# A minibinder against a sea urchin sulfotransferase domain-containing protein

The starting design is a 64-residue minibinder that lays one strand alongside a strand of its target, a sulfotransferase domain-containing protein from Strongylocentrotus purpuratus.

Target: MHALQPNAKFILMIRNPTKRADSFFWYLHRPGDTDRWHQKATTYIQCFQKCVQDHNLRFCAYAAECPYDLIPDLQVGIYHVYIRDWLKVFPRDNFKVIRLEDWEAEPVTVYRDLLNFLDLRQLSVDEENRILKRRRSNQNQRQHEQTHPETLNALNDFHRPFNVELAKLMGDNKFNYPDYKGSSV

Starting binder: RRRPRLRRLYSSPSVRVFRLFDISVMIVNKNPGDDDEIERAVLEFLFRFSDDDDDSSSAFSFSS

A model of the two together, with the target as the first chain:
Amino acid sequence: MHALQPNAKFILMIRNPTKRADSFFWYLHRPGDTDRWHQKATTYIQCFQKCVQDHNLRFCAYAAECPYDLIPDLQVGIYHVYIRDWLKVFPRDNFKVIRLEDWEAEPVTVYRDLLNFLDLRQLSVDEENRILKRRRSNQNQRQHEQTHPETLNALNDFHRPFNVELAKLMGDNKFNYPDYKGSSV
Amino acid sequence: RRRPRLRRLYSSPSVRVFRLFDISVMIVNKNPGDDDEIERAVLEFLFRFSDDDDDSSSAFSFSS
């Protein structure tokens, strides 16, 4: 609760919460679990919605009342609930949220912003060029997986109102994540 | 049954890096003289923790 240093700076990296859930499911499960993914996702969503009817969103985001052996839990993608609580305790100026999508698209910009946030030196042009070169050489082969469109629709519907709230909280519409269409898009 | 929800990836008096489920977090308590350590941690945070967990990562280890 208040065990942290008051001058600490906190950096959180997030990404599209539907893509997050989908990627982490396939990390933990074997190819061919496509129907199981749909069953787990829809069952969890229904349980979570019941929880919110009986309680409230914040309670359900912290509670473990809808336990599955599924990791990650879908509530992890409800970023605004956790960030709002964080900002009640720590100064906004000491909290930075990075979108993975921005790191992927504009790595030097993200790196410069993070160095400035931490009051660190600016990089030379040569150092920036090494980051770009490392980024290109670190490209990974994409894993194929086939998630039912209906599973993605359910996950997108689940996250969409939370993405709106995140964008409001952050004051930046980039955080209003679009629907995730799957890796074949 | 379940994987641990919290994995500590790097820890020093100035920098803690960990993963909560699949969400990467870095906490920095900057002290004079720590800039080189923090710069290295920033790079590892951005590069190692931005990968999908599907295919390429070995177990995290900071060599220092």

Binder residues S24, M26 and V28 form backbone hydrogen bonds with target M13, I11 and K9. The preceding binder loop meets target R20 and V76, while a binder helix covers target W103, Y111 and L114. All structures here, and all verdicts on binding, are computed rather than measured. Each variant is compared with the baseline, the best design so far.

## The pairing strand and nearby loops

What does F21->P do in the loop before the binder strand?

Prediction: The variant scores below the baseline. Phenylalanine rests against target V76, which proline only grazes. The binder shifts and loses its salt bridge to target R20, so both lost packing and a constrained backbone may contribute.

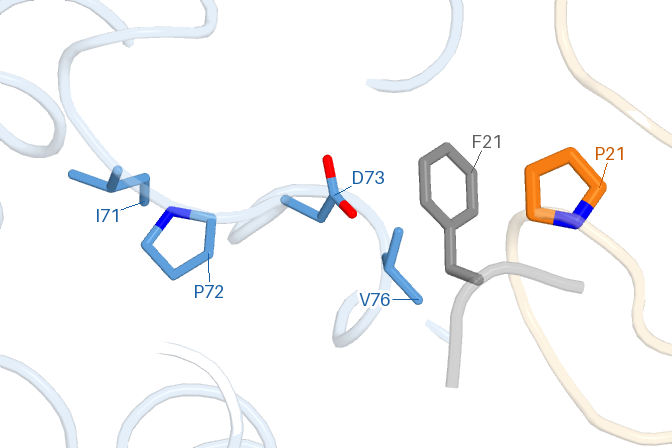
F21->P, with the old side chain gray, the new one orange, and target I71, P72, D73 and V76 blue. The close-ups each come from a single predicted structure, whose polar contacts are dashed; only those that persist from model to model count as bonds in the text.

How does D22->F fare next door?

Prediction: It scores below the baseline. Phenylalanine keeps contact with target F24 and reaches V76, but gives up the salt bridge to R20. Nonpolar contact apparently cannot replace that charge pairing.

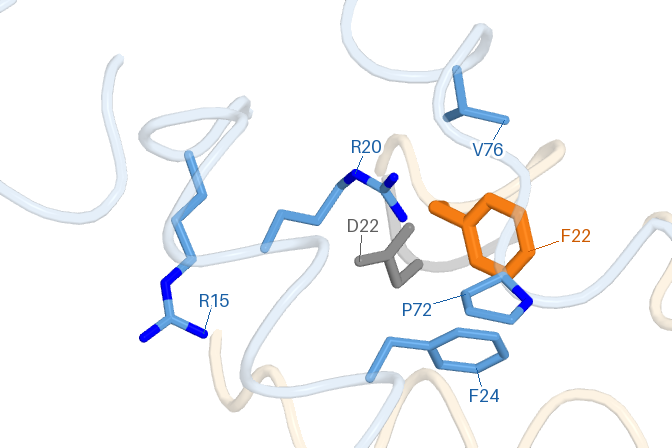
D22->F among target R15, R20, F24 and V76.

What happens when R5->K, M26->Q and K30->L come together?

Prediction: The combination scores far below the baseline. Binder loop position 5 has no lasting contact either way. On the strand, glutamine stays paired with target I11 but loses methionine's contact with L114. In the following loop, leucine touches target K9 and gives up lysine's hydrogen bonds to the L118 and D119 backbone. No single mutation can be blamed.

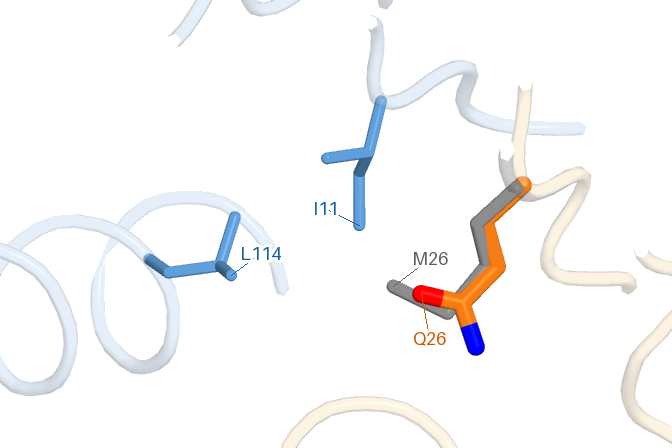
M26->Q beside target I11 and L114.

What follows from I27->Q on the binder strand?

Prediction: This variant scores above the baseline and replaces it. Both side chains lie against target F10, but the binder repositions: its L20 gains contact with target W86, and its F21 with target Y62 and Y82, while some other contacts disappear. The benefit may come from this new seating.

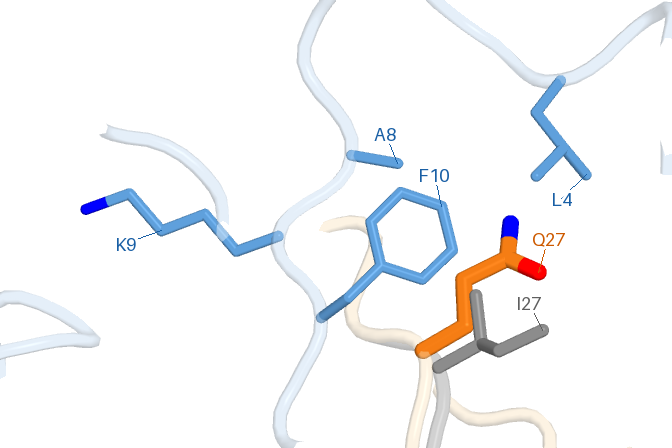
I27->Q near target A8, K9 and F10.

## The binder helices and adjoining contacts

Does D52->N matter, late in the binder's first helix?

Prediction: It scores level with the baseline and is not kept. Aspartate only brushes target R15, N140 and R142, and asparagine finds no regular partner, so little seems at stake.

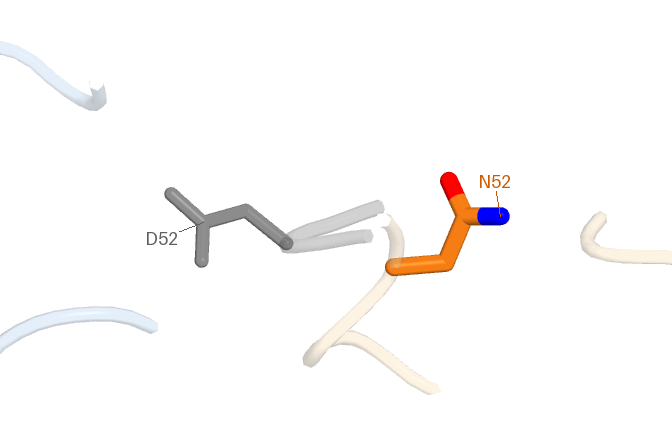
D52->N with the old binder overlaid on the new pose and no target residue close enough to draw.

How does L46->N fare in the same helix?

Prediction: The result falls below the baseline. Leucine nestles among target W103, Y111 and L114; asparagine retains only W103, and the binder shifts. A polar amide probably suits this hydrophobic patch poorly.

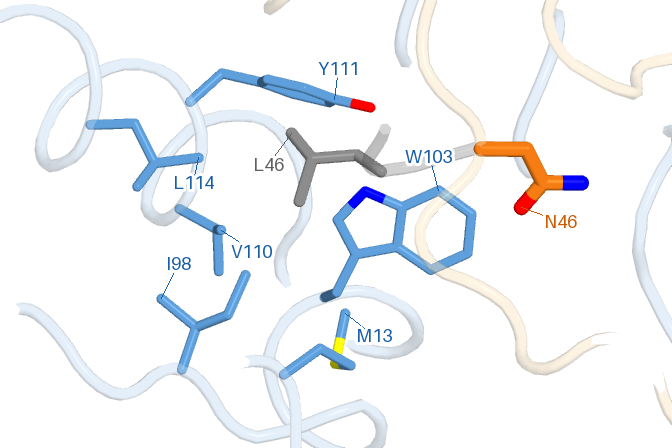
L46->N among target M13, W103, Y111 and L114.

What about the neighbouring mutation F47->Q?

Prediction: The variant roughly ties the baseline, which stays. The ring's contacts with target W103, R134 and R135 give way to a hydrogen bond with R134, suggesting that a polar interaction can stand in for aromatic packing here.

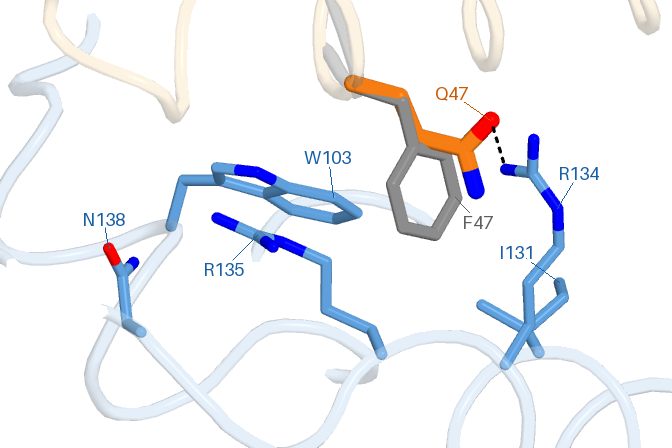
F47->Q beside target W103, R134 and R135.

What does D54->N do in the loop between the binder helices?

Prediction: It scores about the same and is set aside. Aspartate has no persistent partner, whereas asparagine reaches target Y27 without evident benefit.

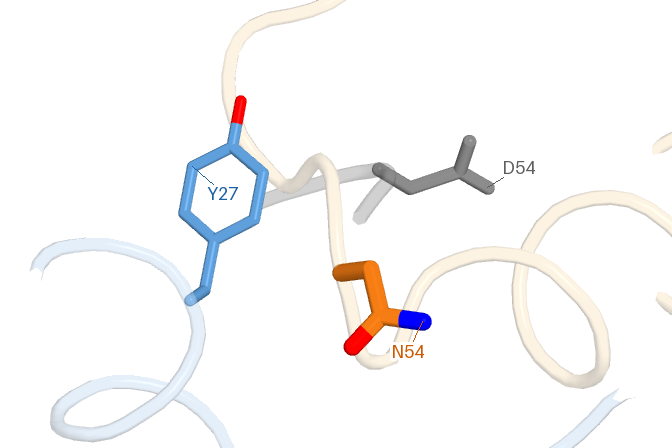
D54->N near target Y27, with the old binder overlaid on the new pose.

How does S56->E fare in the binder's second helix?

Prediction: It scores on a par with the baseline and is not adopted. Serine's contact with target Y27 vanishes and glutamate makes no stable replacement, so that contact appears dispensable.

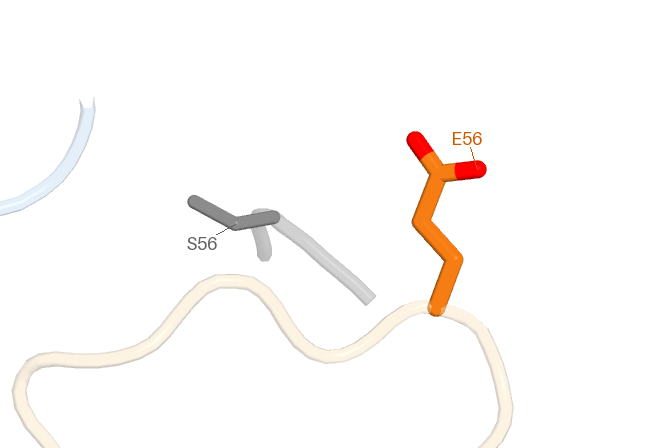
S56->E with the binders overlaid and no target residue within drawing range.

What comes of combining S24->L and M26->I on the strand with F47->E on the first helix?

Prediction: Together they score above the baseline and are carried forward with I27->Q. Leucine keeps the backbone bond to target M13 and adds side-chain contact with it. Isoleucine stays bonded to target I11 but loses methionine's packing there. Glutamate trades the ring's broader contacts for a salt bridge with target R134. The added nonpolar contact and charge pairing are plausible contributors, but no variant isolates them.

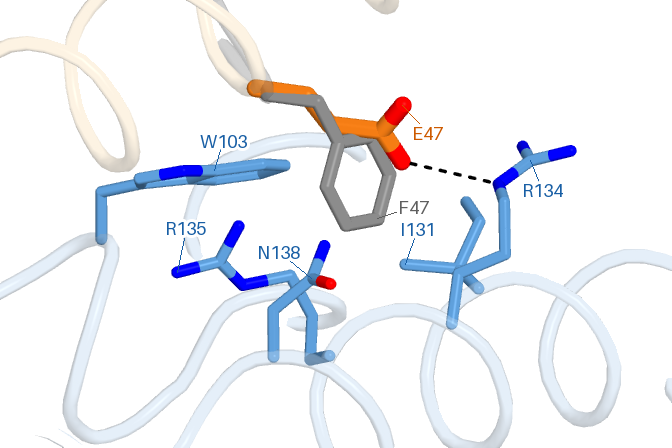
F47->E beside target W103, R134 and R135.

What does D54->A do between the helices?

Prediction: The score is essentially unchanged, and the baseline stands. Aspartate now skims target Q141, while alanine has no regular contact. As with asparagine, this position seems to matter little.

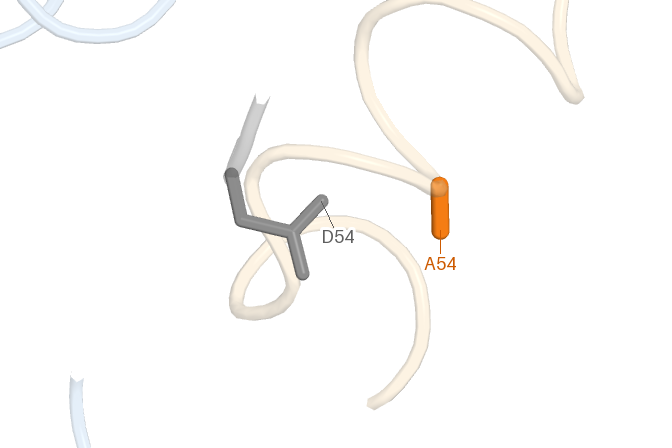
D54->A with the binders overlaid and no target residue near enough to show.

## The strand ends and surrounding loops

How does V28->S fare at the end of the binder strand?

Prediction: It lands far below the baseline. Valine pairs with the backbone of target K9 and leans on L118; serine instead bonds to N7. Binder D22 now pairs with target M13, and binder L24 with target I11, so the strand has slipped by two residues. Valine's hydrophobic, strand-favoring side chain probably helps hold the alignment.

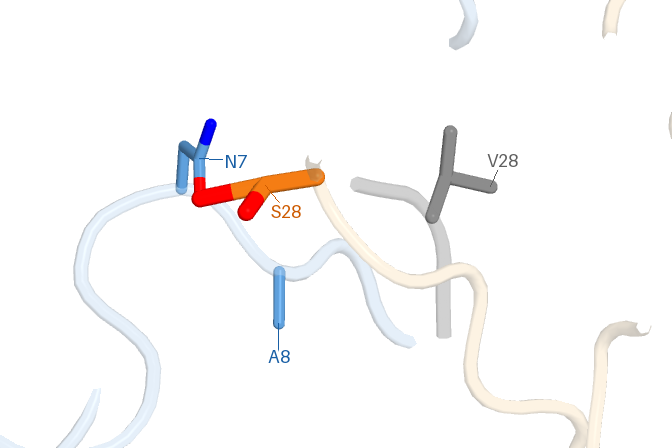
V28->S near target N7 and A8, with the old binder overlaid on the new pose.

What happens with D22->A in the loop before the strand?

Prediction: This variant scores far below the baseline. Aspartate touches target V76 and forms a salt bridge with R20. The alanine variant cannot be placed reliably, so its contacts are unknown. Taken with D22->F, this suggests the negative charge matters.

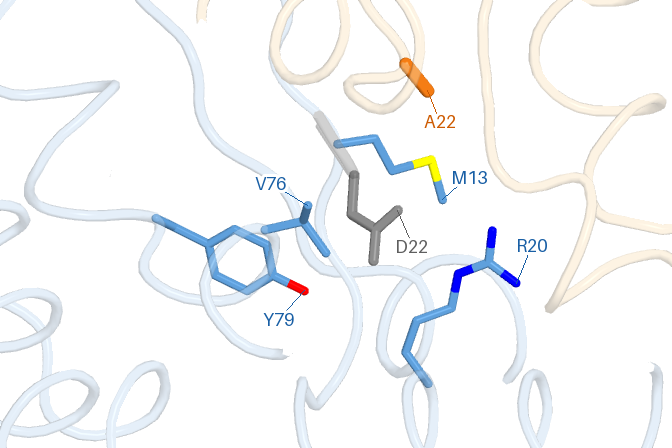
D22->A overlaid on the earlier pose, with target M13, R20, V76 and Y79.

What does I23->L do at the start of the strand?

Prediction: Leucine scores below the baseline. Isoleucine fits among target L12, I14, Y79 and Y82, whereas leucine keeps only L12 and Y79. Both are hydrophobic and equal in size, so branching is the likely difference.

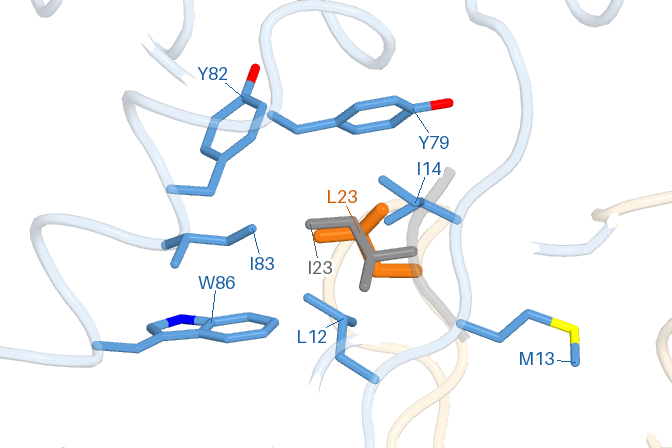
I23->L among target L12, I14, Y79 and Y82.

How does R5->I fare in the binder's N-terminal loop?

Prediction: It comes in below the baseline. Unlike in the starting design, arginine here lies against target Y62 and hydrogen-bonds to its backbone. Isoleucine holds no contact, probably because its side chain is shorter and cannot donate that bond.

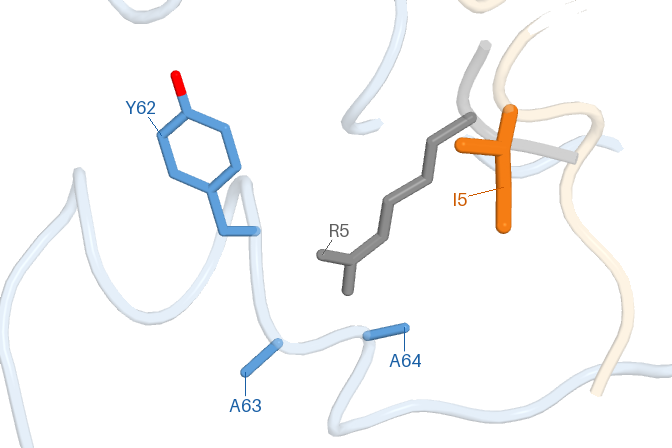
R5->I near target Y62, A63 and A64.

## The whole interface

The best design carries S24->L, M26->I, I27->Q and F47->E. It scores above the starting design, and its interface is predicted with confidence.

Final binder: RRRPRLRRLYSSPSVRVFRLFDILVIQVNKNPGDDDEIERAVLEFLERFSDDDDDSSSAFSFSS

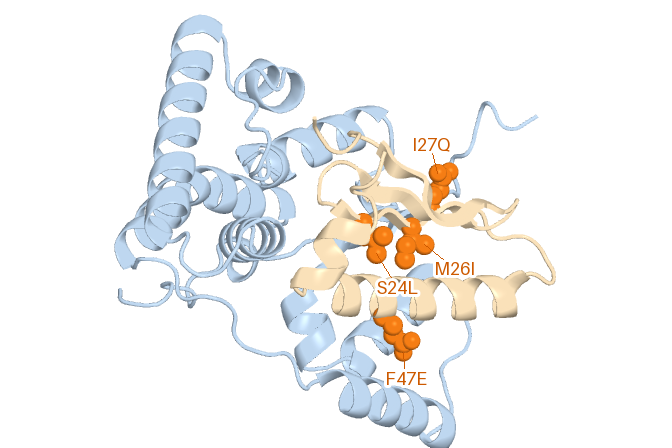
The final complex, with the target pale blue, the binder pale orange and side chains that differ from the start as orange spheres.

The predictions favor a binder strand paired with target K9, I11 and M13, supported by the beta-branched, hydrophobic I23 and V28. On the binder, they also favor glutamine over isoleucine at 27, an aromatic ring at 21, aspartate at 22 facing target R20, leucine at 46 against target W103, and arginine at 5 reaching target Y62. Binder L24, I26 and E47 are favored as a group, while positions 52, 54 and 56 appear tolerant.

The changes to avoid, by these predictions, are removing the charge at binder position 22, putting polar side chains at 28 or 46, and introducing proline at 21, leucine at 23 or isoleucine at 5. The combination of K5, Q26 and L30 in the binder is also strongly disfavored.